# Mutating a nanobody against a Rikenellaceae thioredoxin domain-containing protein

The target is a thioredoxin domain-containing protein from Rikenellaceae, or possibly one domain of it. The nanobody's site combines a loop early in the chain with a helix and nearby loop and strand residues.

Target sequence: MAILAIPLHAQRLVIGERVPDLNITQWLNGAPVSDGKAVMVEFYHSSNPKGAERLAQLDELAKSYGDRLAVIVVTREKDDAVISSLLGGNPSYRVGYDGDGSVFSAFSARYVPYSVIYDKRGRILWVGNPSSLSAADVADIIH

Starting nanobody: EVQLVESGGGLVQAGGSLRLSCVASGIISNSDILAWYRQPPGNERDWVATIWRSLTFYADSVKGRFTVSRDNAKNTLYLQMNSLEPEDTATYYCWDQSRSIWGQGTLVTVSS

This is the structural model for those sequences.
């Protein structure tokens, strides 16, 4: 069992509570259109051996549910190869750059893949490792 | 404080070309994430293109027709717009995402 040292006021996100402000100002392929939609924020790192498969799944979610779901991928990596992998397929998800790690920290993203799904009012619907989430699961969560 | 000034907009017939410039009053570098957005009349501001270092990304609606580039020695961001269509009519803005600064915009009107 790995025990994380959590500073005062740096807590896990809790379903039903208000999501932290998504303070991303650096969008690589345009800011997302999230007004009136649920939002899925997934934290990415190239060390995930299944990263390419996960990005393809996120792209499919963004295409299939784009009218009800804004899909956002957050990266701290600036390596050209990593950025090209995130964006080379001209995906429908939006990529935010978190160079100083403040968004990772605010969302308590301590492992990858890590996702937070919240509704249009900013209430957390789901949080955790999305590896077991199917598209149908996501559709049920944002219902 | 750094300012961005767009120029090069105007009236052009469909099929034509324009080159937009965005001059920064401060130094821009490869580490800056710079973008073009456009606002069609009566609509929201839409993303057009991003440049970061040698990487460029384009909205589907402009890919293959528009090219973003920069000249860091001149502190200038460019947008080359080819094969213009009436749907490209908009006020075009440059955006320095690293500094959260918008330009004032330059109007492009594409007539049929």
């Amino acid at each position: 069992m790995a025990i994380l040292a959590i500073p005062l006021h740096a807590q896990r996100l809790v379903i039903g509570e208000r999501v932290p402000d998504l303070n991303i100002t650096q969008w690589l392929n345009g800011a997302p259109v999230s007004d009136g939609k649920a939002v899925m924020v997934e934290f990415y790192h190239s060390s995930n051996p299944k990263g390419a498969e996960r990005l393809a799944q996120l792209d499919e979610l963004a295409k299939s549910y784009g009218d009800r779901l804004a899909v956002i991928v957050v990266t701290r990596e600036k390596d050209d190869a990593v950025i090209s992998s995130l964006l080379g397929g001209n995906p429908s998800y939006r990529v935010g750059y978190d160079g100083d790690g403040s968004v990772f920290s605010a969302f308590s993203a301590r492992y990858v893949p890590y996702s937070v799904i919240y509704d249009k009012r900013g209430r957390i619907l789901w949080v955790g490792n999305p590896s077991s989430l199917s598209a149908a699961d996501v559709a049920d969560i944002i219902h | 404080e750094v300012q961005l000034v767009e120029s090069g907009g105007g009236l052009v017939q469909a099929g034509g070309s324009l080159r937009l410039s965005c001059v920064a009053s401060g130094i821009i570098s490869n580490s800056d994430i710079l973008a073009w957005y456009r606002q069609p009349p009566g609509n929201e501001r839409d993303w057009v293109a991003t440049i970061w270092r040698s990487l460029t990304f384009y909205a589907d609606s402009v890919k293959g027709r528009f090219t973003v580039s920069r000249d860091n020695a001149k502190n200038t961001l460019y947008l080359q717009m080819n094969s213009l269509e009436p749907e490209d009519t908009a006020t075009y803005y440059c955006w320095d995402q690293s500094r959260s600064i918008w330009g004032q915009g330059t109007l492009v009107t594409v007539s049929s």

The structures and binding effects described here may be reasonable, but all are computed rather than measured. Numbering runs sequentially along each chain and follows no antibody scheme. Each mutant is compared with the template, meaning the best design so far.

## 1. Arg53 to Lys

Q: What happens when the nanobody's Arg53, in CDR2, becomes Lys?

A: The mutant comes out far behind in the prediction. Arg53 forms a salt bridge with target Asp80, rests against target Lys78 and hydrogen-bonds to its backbone. Lys keeps the hydrogen bond and touches Asp80, but loses the bridge and the Lys78 packing. Binder Ile33 and Trp52 also lose packing contacts, so positive charge alone seems insufficient without arginine's reach and shape.

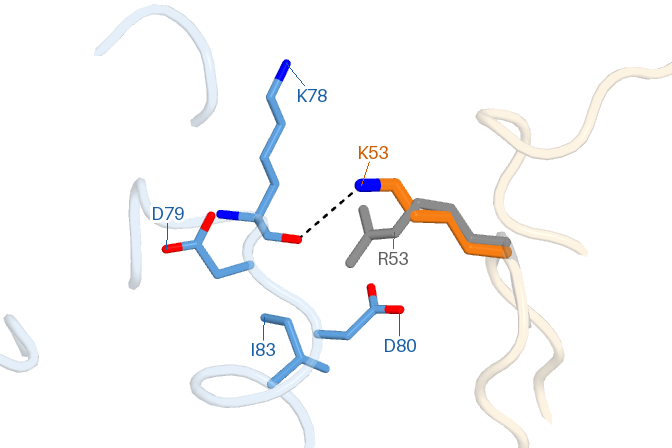
Arg53 to Lys, with the old side chain gray, the new one orange, and target Lys78, Asp79, Asp80 and Ile83 blue. These views use one predicted model apiece and draw its polar contacts as dashes; the text follows the consensus of the predictions, so the two can differ.

## 2. Ser54 to Pro

Q: How does changing Ser54 to Pro in CDR2 affect the design?

A: It is predicted to bind much more weakly. Ser54 only grazes target Asp80, yet the mutant has no reliable placement on the target. Proline restricts the backbone and may distort the turn carrying binder Arg53 and Leu55.

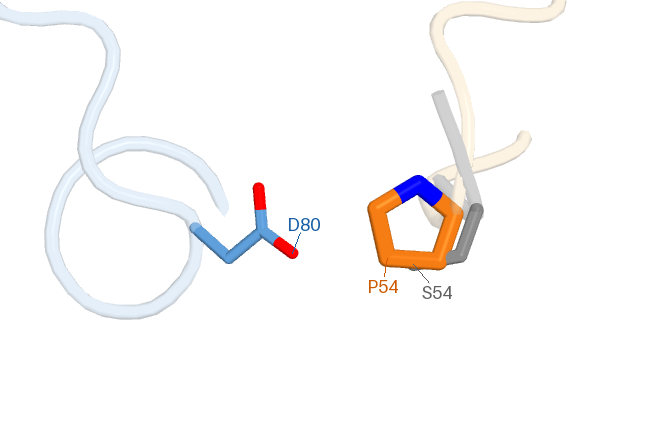
Ser54 to Pro, overlaid on the template's pose, near target Asp80.

## 3. Arg53 to Tyr

Q: What follows from mutating Arg53 to Tyr?

A: The prediction puts this mutant far behind, with no dependable binding arrangement. A neutral ring cannot reproduce the salt bridge to target Asp80, which probably contributes.

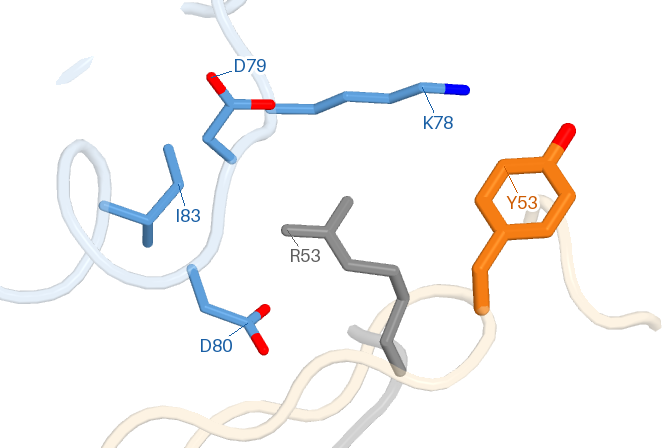
Arg53 to Tyr beside target Lys78, Asp80 and Ile83.

## 4. Gln97 to Tyr

Q: In CDR3, how does Gln97 to Tyr fare?

A: Predicted binding is much weaker. Binder Gln97 lies against target Gln26 and Trp27 and hydrogen-bonds to the Trp27 backbone. The mutant's position is uncertain; a rigid ring may fit poorly so close to this loop.

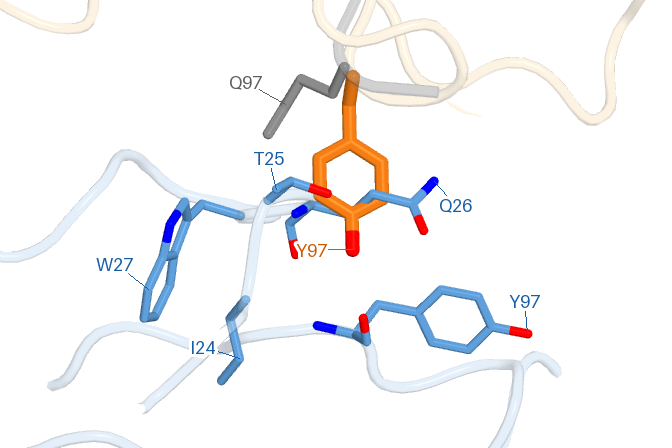
Binder Gln97 to Tyr, overlaid on the template's pose, with target Thr25, Gln26 and Trp27.

## 5. Thr50 to Lys

Q: What is the effect of Thr50 to Lys in CDR2?

A: It falls far behind in the prediction, and no convincing complex emerges. Thr50 sits against target Leu28 and hydrogen-bonds to its backbone. Such close quarters probably leave little room for a long, charged side chain.

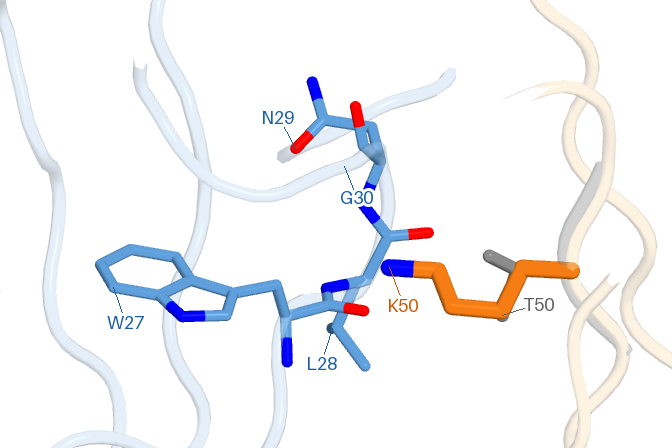
Thr50 to Lys, overlaid on the template's pose, with target Trp27 through Gly30.

## 6. Ser98 to Thr

Q: How does Ser98 to Thr in CDR3 compare with the template?

A: The mutant is predicted to bind more tightly and becomes the template. Thr keeps serine's hydrogen bond to target Gln26, while the backbone of binder Gln97 gains one to target Thr25. The branched side chain may steady CDR3 against the target loop.

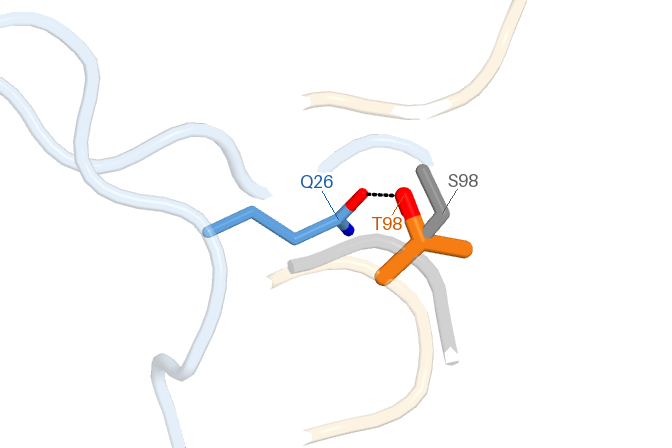
Ser98 to Thr beside target Gln26.

## 7. Thr50 to Ser

Q: What does mutating Thr50 to Ser do?

A: This design comes out far behind in the prediction and cannot be placed reliably. Ser retains a hydroxyl but lacks threonine's methyl group. That suggests the fit against target Leu28 matters alongside the hydrogen bond to its backbone.

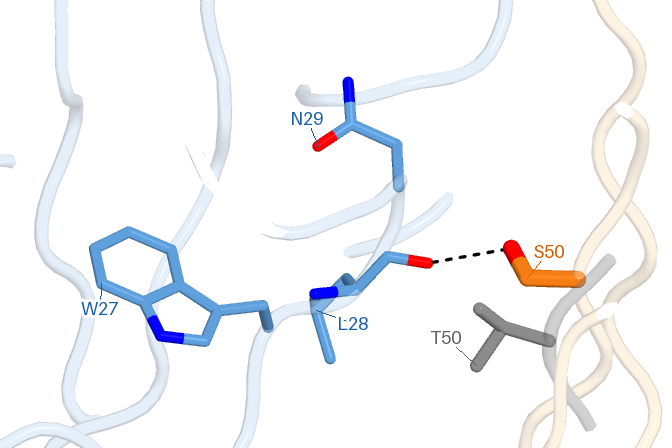
Thr50 to Ser with target Trp27, Leu28 and Asn29.

## 8. Ser54 to Thr

Q: Where does Ser54 to Thr leave the design?

A: It finishes about level in the prediction, so the template stays. Both residues merely brush target Asp80, and the added methyl appears to have little to act on.

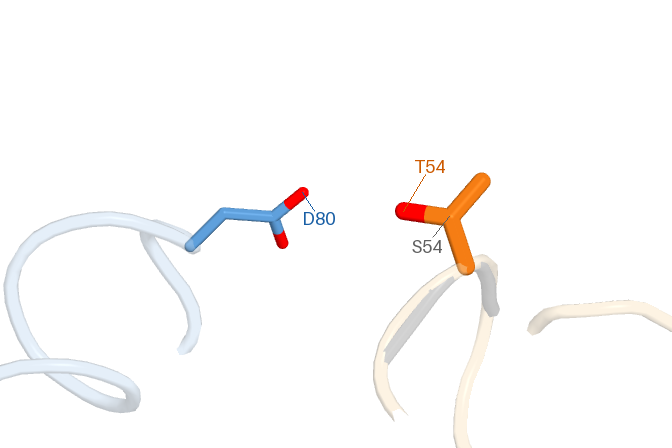
Ser54 to Thr near target Asp80.

## 9. Phe57 to His

Q: What happens with Phe57 to His in CDR2?

A: Predicted binding is about unchanged, and Phe is kept. Phe57 contacts Ile83 and Leu87 on the target helix, whereas His reaches only Leu87. Binder Arg53 also stops packing against target Lys78. The contacts do not explain why these losses cost so little.

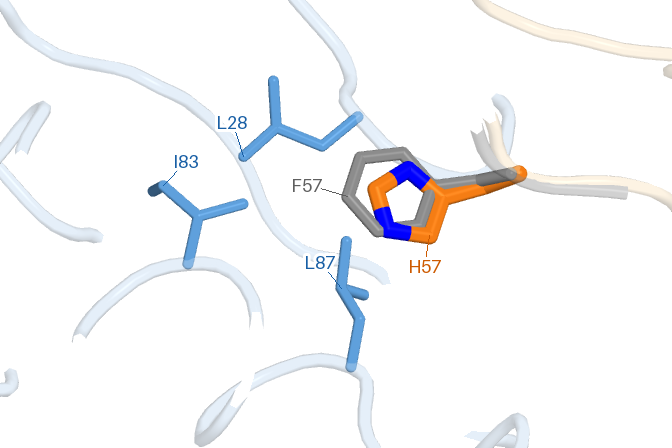
Phe57 to His with target Leu28, Ile83 and Leu87.

## 10. Ser100 to Asp

Q: How does Ser100 to Asp in CDR3 fare?

A: It comes out ahead in the prediction and joins Thr98 in the template. Like Ser, Asp rests against target Thr25, and binder Trp95 now does too. Meanwhile, binder Arg53 loses its packing against target Lys78, as does binder Gln97 against target Trp27. Asp may help by shifting how CDR3 sits, since it forms no salt bridge with the target.

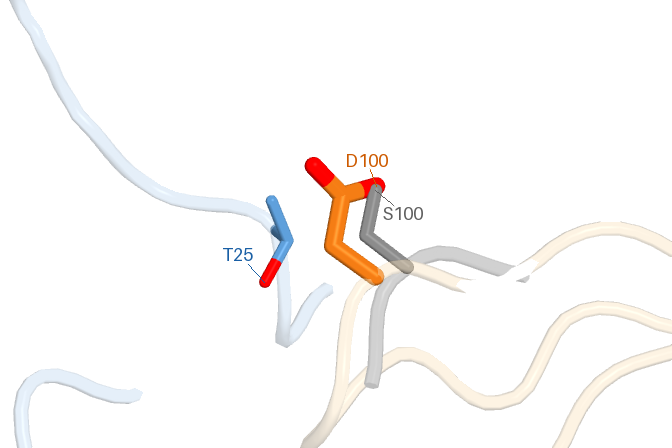
Ser100 to Asp beside target Thr25.

## 11. Phe57 to Tyr

Q: What is the effect of Phe57 to Tyr?

A: The mutant is predicted to bind far more weakly, and its docking is uncertain. Phe57 meets the nonpolar target residues Ile83 and Leu87, where an added hydroxyl might be crowded or buried without a partner.

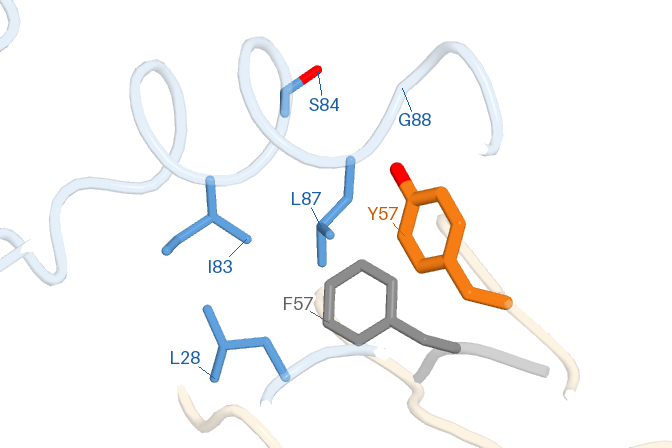
Phe57 to Tyr with target Leu28, Ile83, Ser84 and Leu87.

## 12. Asp100 to Gln

Q: What follows from changing Asp100 to Gln?

A: The prediction places it behind the template. Gln still touches target Thr25 and adds a hydrogen bond to its backbone. However, binder Trp95 loses its packing against target Thr25 and Trp27, and binder Gln97 loses its bond to Thr25. The new bond apparently does not repay the disturbance nearby.

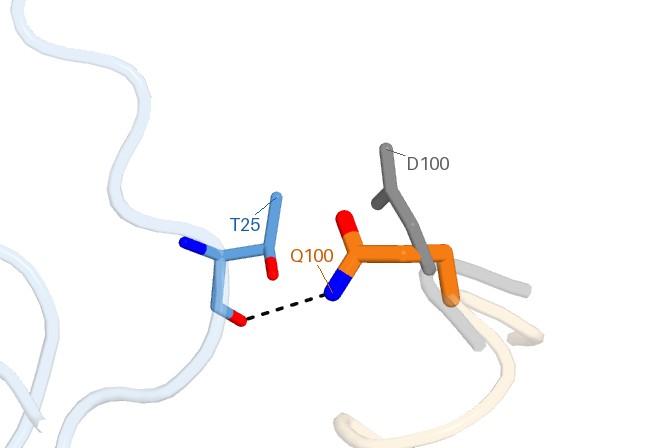
Asp100 to Gln beside target Thr25.

## 13. Ser54 to Thr

Q: With Thr98 and Asp100 in the template, what does Ser54 to Thr do?

A: Once more the prediction is roughly even, and Ser stays. Contact with target Asp80 remains marginal. Binder Arg53 regains its packing against target Lys78, without evident benefit.

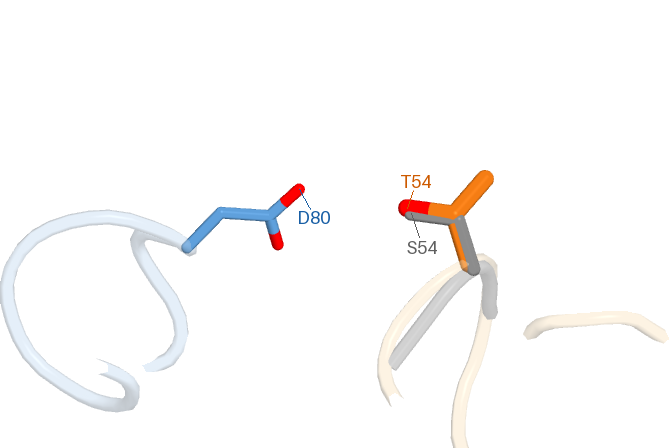
Ser54 to Thr beside target Asp80.

## 14. Gln97 to Tyr

Q: How does Gln97 to Tyr fare on the current template?

A: It again lands far behind in the prediction, with no trustworthy placement. Binder Gln97 now hydrogen-bonds through its own backbone to target Thr25, as well as to the target's Trp27 backbone. A bulky ring could upset both links.

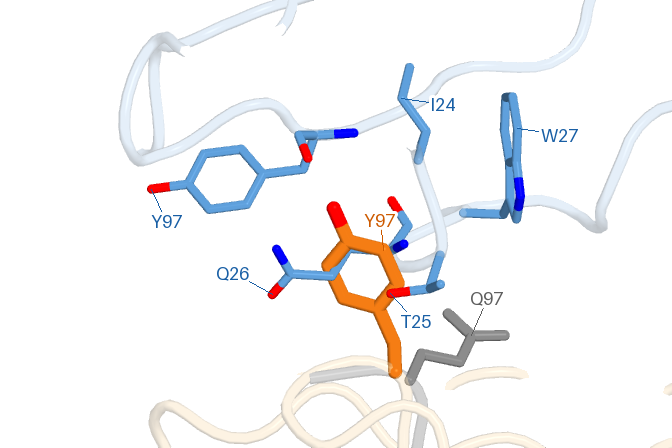
Binder Gln97 to Tyr, superimposed on the template's pose, near target Ile24 through Trp27.

## 15. Trp52 to Tyr

Q: What happens when Trp52 in CDR2 becomes Tyr?

A: The design is predicted to bind more weakly. Trp52 spans target Leu28, Lys78, Ile83 and Tyr97, while its replacement keeps only Ile83. Binder Gln97 regains packing against target Trp27, but that seems too little to offset losing the broad indole ring.

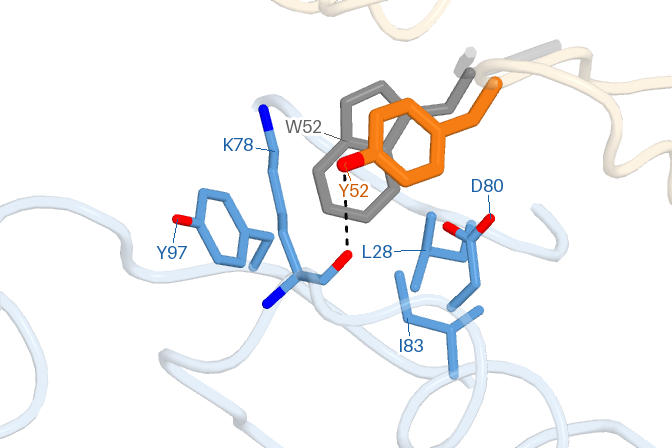
Trp52 to Tyr among target Leu28, Lys78, Ile83 and Tyr97.

## 16. Gln97 to Ile

Q: How does Gln97 to Ile compare with the template?

A: Much weaker binding is predicted, and the complex has no well-defined geometry. Ile is branched and nonpolar, so it probably cannot sustain glutamine's hydrogen-bonded fit with target Thr25 and Trp27.

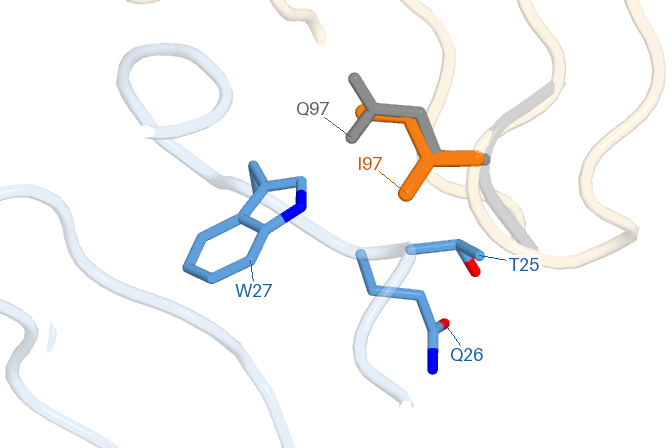
Binder Gln97 to Ile, overlaid on the template's pose, with target Thr25, Gln26 and Trp27.

## The best design and what the target favors

The best design carries Ser98 to Thr and Ser100 to Asp. It comes out far ahead of the starting nanobody in the prediction, with a confidently modelled interface.

Final nanobody: EVQLVESGGGLVQAGGSLRLSCVASGIISNSDILAWYRQPPGNERDWVATIWRSLTFYADSVKGRFTVSRDNAKNTLYLQMNSLEPEDTATYYCWDQTRDIWGQGTLVTVSS

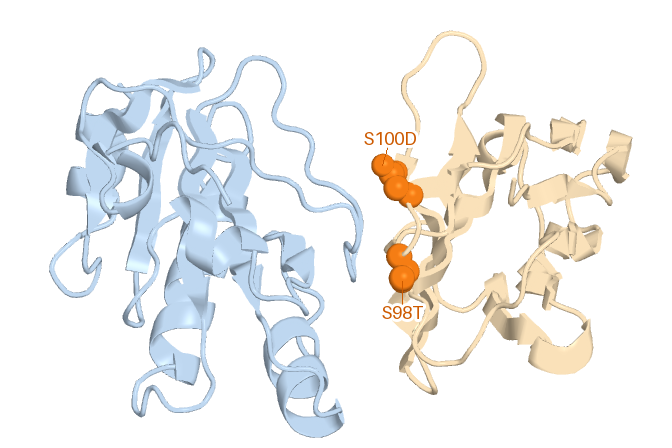
The whole final complex, with the target pale blue, the nanobody pale orange, and its Thr98 and Asp100 side chains as orange spheres.

The predictions favor a CDR2 that fits closely between the target's loop and helix. That means small, branched Thr50 against target Leu28, broad Trp52 across the largely nonpolar patch, and Arg53 paired with target Asp80. Binder position 57 accepts Phe or His, and position 54 accepts Ser or Thr. Binder Ile33, Tyr37, Trp47, Leu55 and Asp60 also make contacts, but remain untested.

In CDR3, where both gains arise, the predictions favor polar Gln97, Thr98 and Asp100 along target Thr25 to Trp27, with binder Trp95 packed alongside. They disfavor Tyr or Ile at binder position 97, and Gln in place of Asp100. In CDR2 they argue against Lys or Ser at 50, Lys at 53, Pro at 54, and Tyr at 52, 53 or 57. Even one methyl or hydroxyl group can greatly change predicted binding there.